Q: What are the target and the starting design?

A: The target is a DUF306 domain-containing protein from Actinosynnema sp. ALI-1.44: MRTHVMDGRVFVSTAVTKDGAPFALVPGSRVKLDFTRPGKLRLSADCNILGGDVDVSDGRITVSVMGMTLKGCSEELTAQDEWLAAVLTARPFWELSGPRLRISTDEVAIEFTEDVA

The starting design is a 68-residue minibinder: GPTSVTLVFAGKNLKEFRAFVKKFAKENAKKLGISEETLIDIIEDHPDDDIEETLKKGKPYNLRVTAN

Structure prediction before any mutation:
Amino acid sequence: MRTHVMDGRVFVSTAVTKDGAPFALVPGSRVKLDFTRPGKLRLSADCNILGGDVDVSDGRITVSVMGMTLKGCSEELTAQDEWLAAVLTARPFWELSGPRLRISTDEVAIEFTEDVA
Amino acid sequence: GPTSVTLVFAGKNLKEFRAFVKKFAKENAKKLGISEETLIDIIEDHPDDDIEETLKKGKPYNLRVTAN
């Protein structure tokens, strides 16, 4: 059985930074990372669900084969889903301190707080 | 570059979906560089309630799978 420090936990975004400046998601959207299924990551911003098998052991989040639903949402929500997919494809670095998670690429940082039931 | 395949399912229920997924995985797993079993697992790991709700509405269920 393989476990990691995010295993079994859910994280919800509190801030997004793009190129060093605050970046607003589509109104009503939030990024959610769901590690509740062992060895899996399921994530969303609003419209579509993305996910696959996840590896976090090298200080980066890697989903080498990723599924994404293709619901017919607005153009702006669809672009947001593609943005989220691109963030994950860049194999972002992660940092975890208590309930706070941060992931980052050269261009994007997303801050999260753990969502406890 | 990345390789993508798209599943488009316009059947009626989960039993038909699972049979479709097995056929889809047989046809596409090699392109993605993974086993049929792994591809089935990725597809079926998406929430069942999403697909059941979609099928109840008479809409196709669409999923893109990308290997990077």

All structures and binding effects here are computed, not measured. The binder's second strand pairs with the target's backbone at Met66, Met68 and Leu70. Its second helix brings acidic side chains to target Arg37 and Lys40, and the following loop lies over target Ile49.

Q: The first design changes Thr38 to Gln and Leu63 to Gln. Thr38 grazes target Asp53, while Leu63 rests on target Gly67, Met68 and Thr69. Does this favour binding?

A: It is predicted to, and becomes the current lead. Gln38 hydrogen-bonds to target Asp53, and Gln63 keeps the Met68 and Thr69 contacts. Glutamine's longer reach at 38 may help, but the two effects aren't separated.

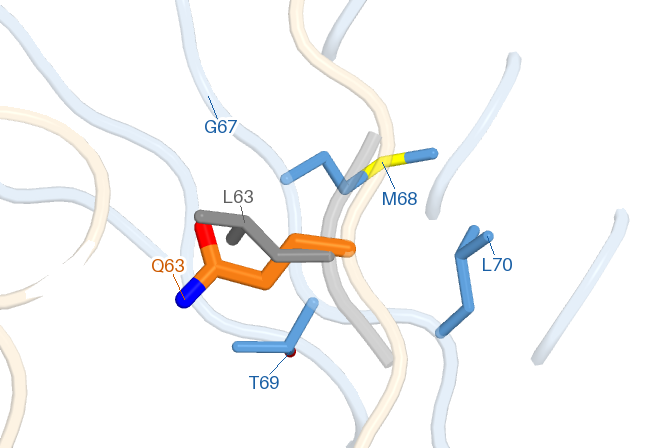
Leu63 to Gln beside target Gly67 through Leu70, with the old side chain gray, the new orange and the target blue. Throughout, dashed lines are the polar contacts of just the one model drawn; the discussion ignores those that don't recur across predictions.

Q: Ala19 has no steady target contact, and His46 touches target Ile49 and Thr69. Would binding be better or worse after Ala19 to Glu and His46 to Phe?

A: Better, as modelled, so both join the current lead. Phe46 spreads across target Ile49, Leu50, Gly51, Gly67, Met68 and Thr69, while Glu19 stays off the interface. Glycines leave room for a flat, nonpolar ring, making Phe46 the likelier contributor, though it isn't tested alone.

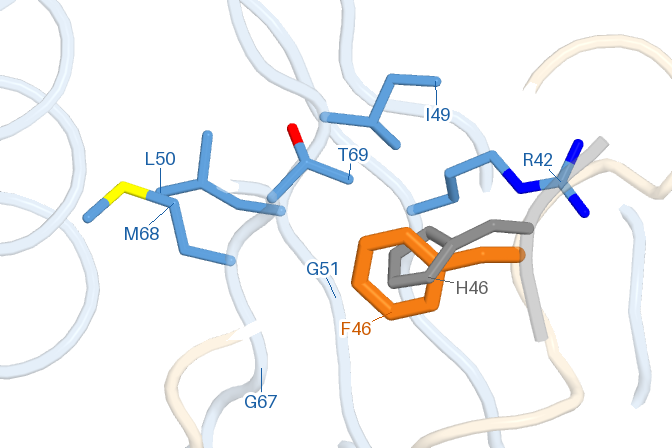
His46 to Phe among target Ile49, Leu50, Gly51, Gly67, Met68 and Thr69.

Q: Arg64 pairs backbones with target Met68, touches Leu70 and forms a salt bridge with Glu82. Assess whether Arg64 to Leu damages binding.

A: It doesn't; predicted binding is stable, and the current lead stays. Leucine keeps the pairing and the target Leu70 contact, so the lost salt bridge seems dispensable.

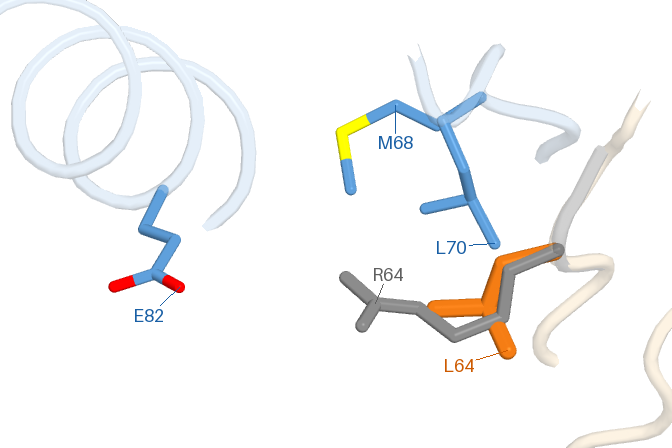
Arg64 to Leu near target Met68, Leu70 and Glu82.

Q: Ile42 sits against target Val65. Asp45 bridges to target Arg37, touches Lys40 and makes a backbone hydrogen bond to Arg42. Do Ile42 to Tyr and Asp45 to Asn weaken binding?

A: Yes, greatly, in the prediction. Tyr42 only skims target Asp53 and Val65, and Asn45 hardly reaches Arg37. Lost charge attraction, an ill-fitting ring or both could be responsible.

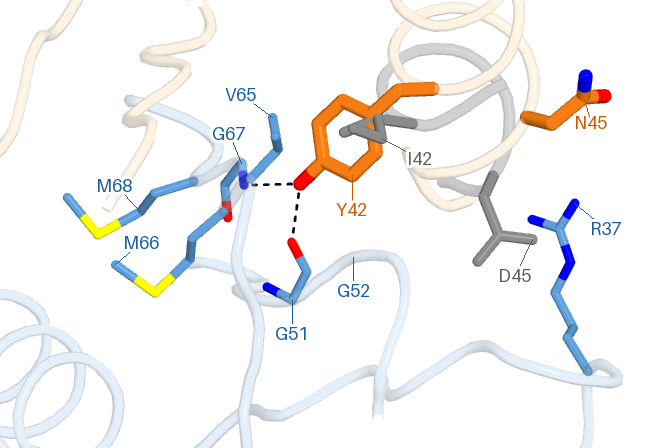
Ile42 to Tyr and Asp45 to Asn near target Arg37, Gly52 and Val65.

Q: Phe46 covers its broad patch, and Tyr61 leans on target Thr69. What do Phe46 to Tyr and Tyr61 to His do together?

A: They disfavour modelled binding. Tyr46 hydrogen-bonds to the target Gly67 backbone but loses Leu50, Gly51 and Met68, while His61 mostly leaves Thr69. The hydroxyl may shift the ring at 46, though either edit could matter.

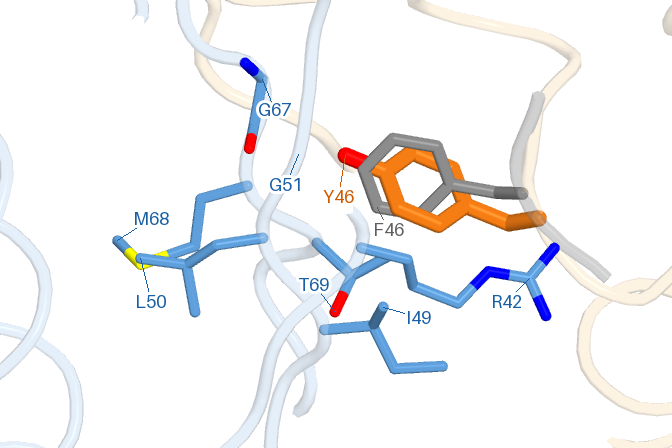
Phe46 to Tyr among target Ile49, Leu50, Gly51, Gly67 and Thr69.

Q: Asn62 touches and pairs backbones with target Leu70, and Gln63 contacts target Met68. Is binding better or worse with Asn62 to Tyr and Gln63 to Phe?

A: Neither; it is expected to be similar, so they aren't kept. Tyr62 preserves the old contacts. Phe63 reaches target Gly67, Met68 and Thr69, but binder Phe46 loses Met68, perhaps offsetting that gain.

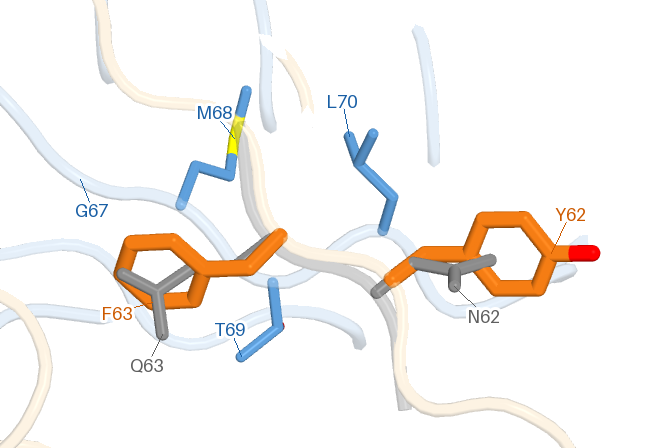
Asn62 to Tyr and Gln63 to Phe along target Gly67 through Leu70.

Q: Pro47 nestles against target Arg42 and Ile49, and Thr66 pairs backbones with target Met66. Do Pro47 to Tyr and Thr66 to Ser damage binding?

A: They do; predicted binding suffers badly. Ser66 keeps the pairing, but Tyr47 loses target Ile49 and only brushes Arg42. Proline's compact, rigid ring plausibly shapes this loop, although serine's weaker preference for strands could contribute.

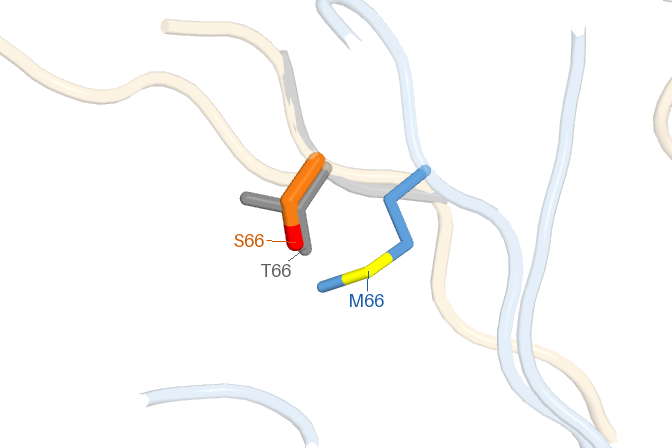
Thr66 to Ser opposite target Met66.

Q: Ala67 lies just within reach of target Ser64 and Val65. Does Ala67 to Gln weaken binding?

A: No, computed binding looks unaffected, and the current lead keeps alanine. Gln67 settles against target Val65, a contact that apparently adds little.

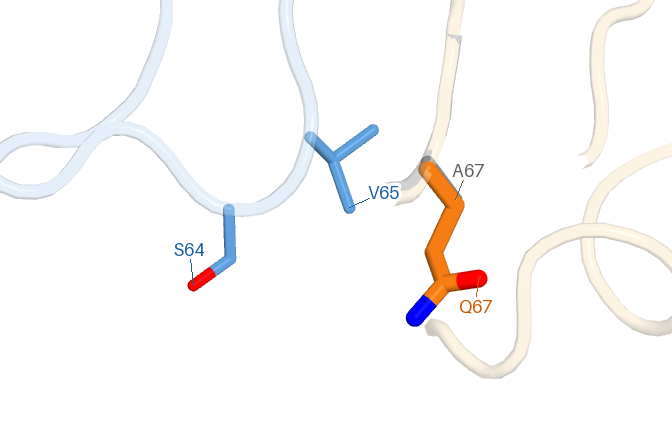
Ala67 to Gln beside target Ser64 and Val65.

Q: Asp50 touches target Ile49 and bridges to Lys71, while Arg64 meets target Met68, Leu70 and Glu82. Do Asp50 to Glu and Arg64 to Phe favour or disfavour binding?

A: The prediction is that they disfavour it. Glu50 retains its contacts, Phe64 lacks the bridge to target Glu82, and binder Phe46 loses target Gly51. Leucine at 64 gives up that bridge without penalty, so the cause is unclear.

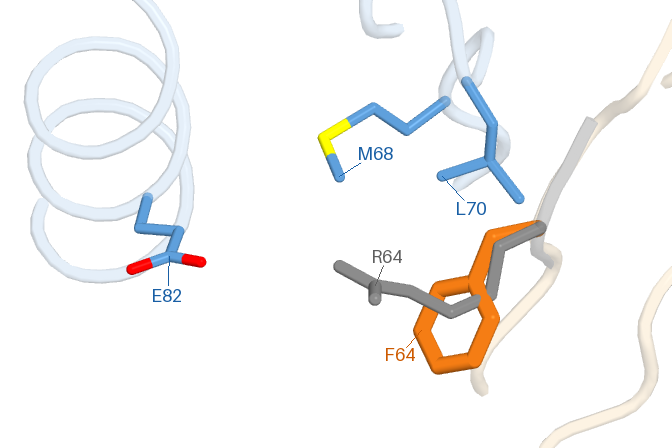
Arg64 to Phe near target Met68, Leu70 and Glu82.

Q: Asp41 bridges to target Lys40 but also sits near the like-charged Asp53. Pro47 contacts target Arg42 and Ile49. Would Asp41 to Asn and Pro47 to Ala bind better or worse?

A: Far worse, as modelled. Neither new residue holds a steady target contact, and any relief of repulsion fails to compensate. Both designs replacing Pro47 also lose the target contacts of binder Asp50 with Ile49 and Tyr61 with Thr69. That suggests a positioning role, though proline is never changed alone.

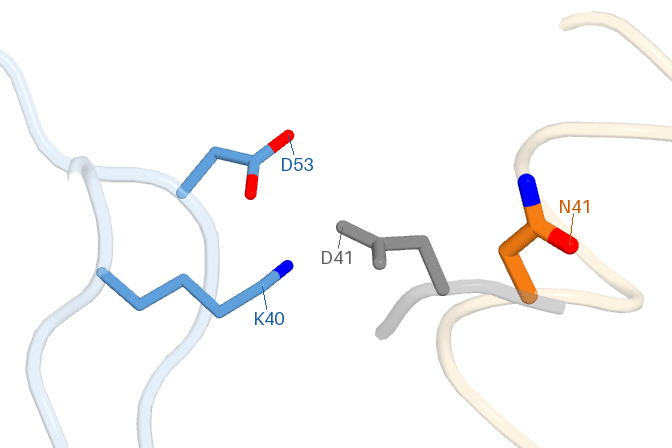
Asp41 to Asn near target Lys40 and Asp53.

Q: Asn62 lies along target Leu70, and Arg64 reaches target Leu70 and Glu82. Assess whether Asn62 to Leu and Arg64 to Glu harm binding.

A: They don't; expected binding holds steady, and the current lead stands. Leu62 stops leaning on target Leu70 and the salt bridge goes, but both positions keep their backbone hydrogen bonds. Those probably matter more, since even a reversed charge is tolerated.

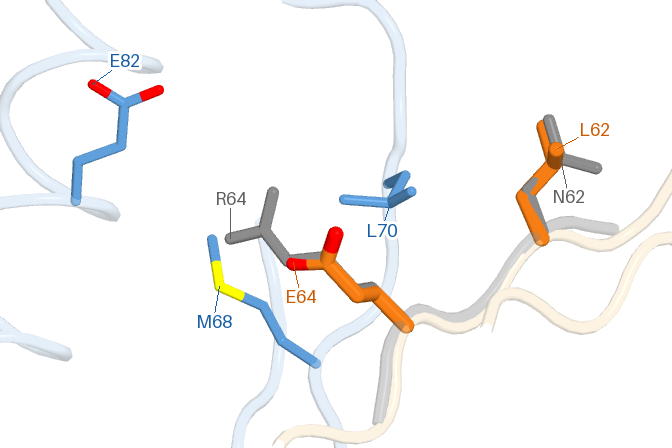
Asn62 to Leu and Arg64 to Glu beside target Met68, Leu70 and Glu82.

Q: Gln63 touches target Met68. Does Gln63 to Leu, restoring the starting residue, weaken binding?

A: No, it strengthens predicted binding, giving a new current lead. Leu63 contacts target Met68 and Thr69, although binder Phe46 loses Met68. A medium-sized nonpolar side chain probably suits this surface better than an amide. This hints that Gln38 drives the first design's gain, though the surroundings now differ.

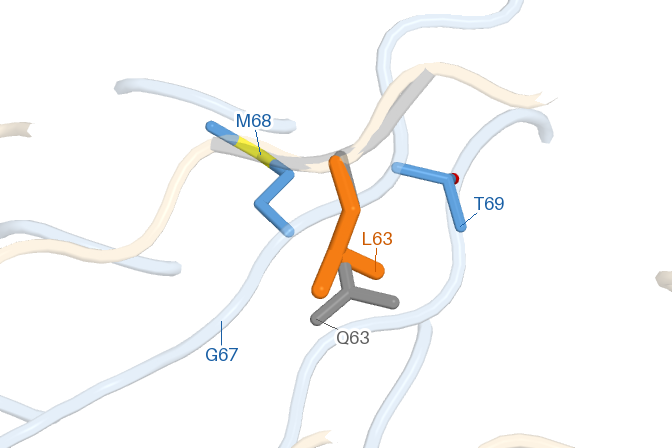
Gln63 to Leu against target Gly67, Met68 and Thr69.

Q: Phe46 now covers target Ile49, Leu50, Gly51, Gly67 and Thr69, and Asp50 meets target Ile49 and Lys71. What is the effect of Phe46 to Ile and Asp50 to Leu?

A: They disfavour binding in the prediction. Ile46 retains only target Ile49 and Thr69, and Leu50 cannot bridge to Lys71. Being nonpolar may not suffice at 46 without the ring's breadth, but the lost charge could also explain it.

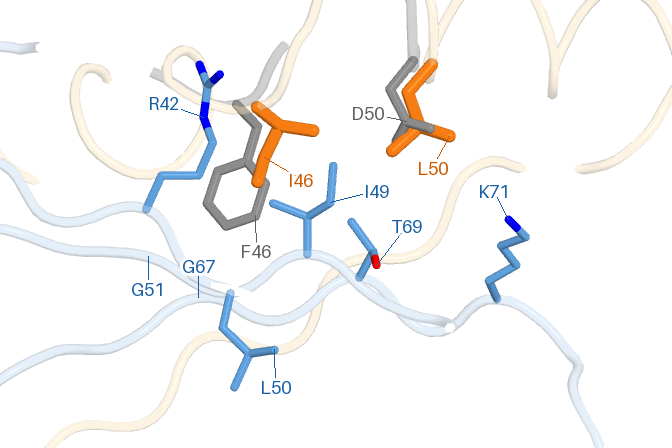
Phe46 to Ile and Asp50 to Leu near target Ile49, Gly51, Gly67, Thr69 and Lys71.

Q: Gln38 hydrogen-bonds to target Asp53, and Thr66 pairs with target Met66. Better or worse after Gln38 to Ser and Thr66 to Arg?

A: Neither; computed binding is similar, and the current lead is unchanged. Arg66 keeps the pairing, while Ser38 loses touch with the target. The Asp53 bond thus looks nonessential, unless arginine compensates, which tempers the case for Gln38.

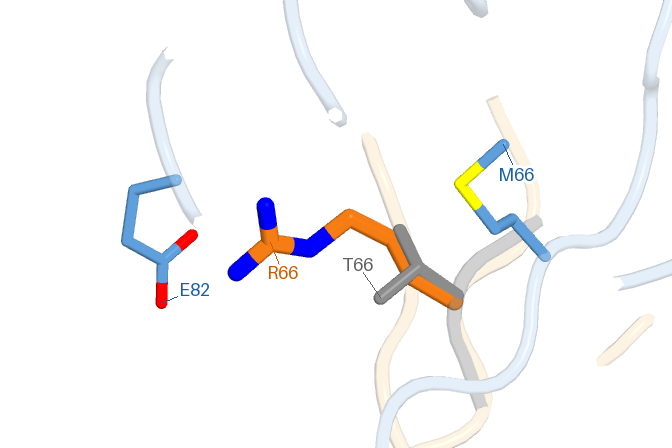
Thr66 to Arg near target Met66 and Glu82.

Q: Gly1 has no steady target contact, and Asn62 pairs with target Leu70. Do Gly1 to Ser and Asn62 to Thr damage binding?

A: They don't; modelled binding is stable, and neither is adopted. Ser1 stays free, and Thr62 keeps the pairing while resting on target Leu70. Position 62 again seems to work mainly through its backbone.

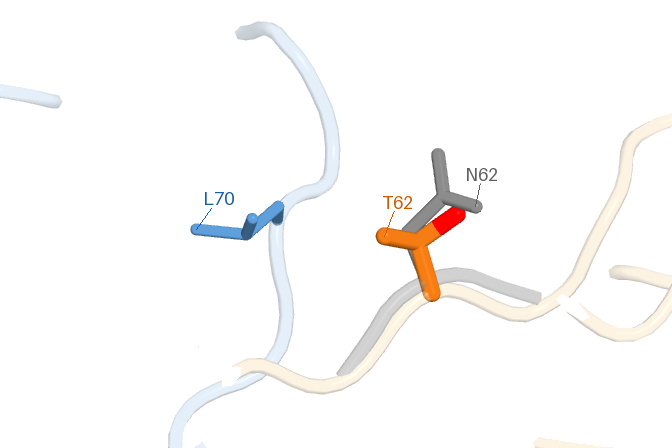
Asn62 to Thr beside target Leu70.

Q: Ile34 contacts target Val65, and Arg64 meets target Met68, Leu70 and Glu82. Do Ile34 to Tyr and Arg64 to Lys weaken binding?

A: Yes, they are predicted to. Tyr34 still touches target Val65, and Lys64 loses the Glu82 bridge. Binder Ile42 gains contacts, but binder Asn68 loses target Ser64 and Thr89. Since 64 tolerates other changes, tyrosine's bulk disturbing the fit is a plausible, unproven cause.

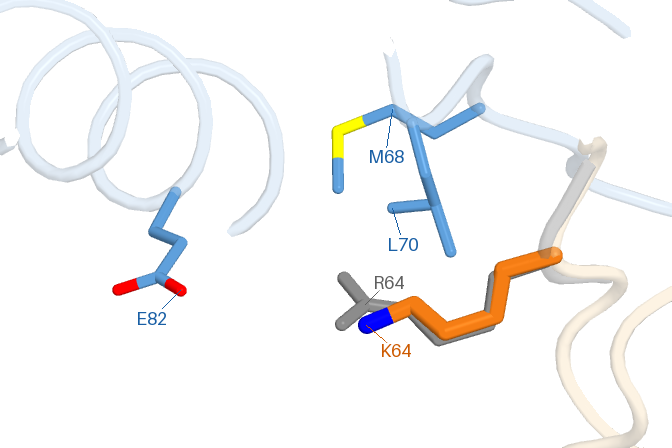
Arg64 to Lys near target Met68, Leu70 and Glu82.

Q: Which design is best overall?

A: The one carrying Ala19 to Glu, Thr38 to Gln and His46 to Phe, with Leu63 restored. It has a confidently modelled interface and far better predicted binding than the start: GPTSVTLVFAGKNLKEFREFVKKFAKENAKKLGISEEQLIDIIEDFPDDDIEETLKKGKPYNLRVTAN

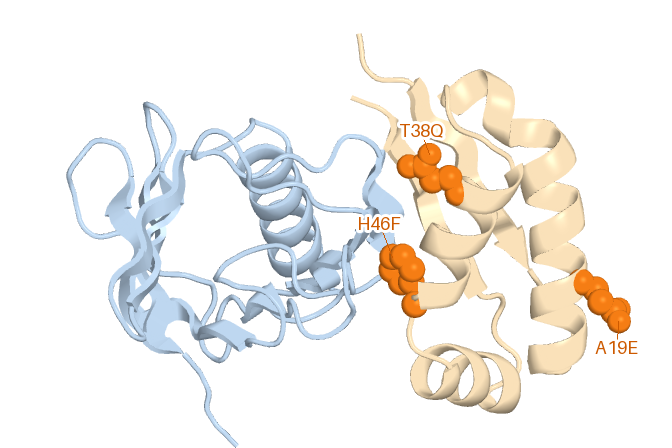
The final complex, with the target pale blue, the binder pale orange and side chains that differ from the start as orange spheres.

Q: What does this target want from a binder?

A: The predictions favour a strand paired with target Ser64, Met66, Met68 and Leu70. On the binder, they favour Leu63 against that target strand, Phe46 over the patch around target Gly51 and Gly67, and rigid Pro47 beside it. The side chain at 62 can vary, and the bridge from 64 appears optional.

Mostly on evidence from paired edits, they also favour keeping binder Asp41, Asp45 and Asp50 opposite target Lys40, Arg37 and Lys71, and Ile34 and Ile42 against target Val65. Gln38 is a possible help. The changes they suggest avoiding are neutralising those acids, putting tyrosine at 34 or 42, and replacing Phe46 or Pro47.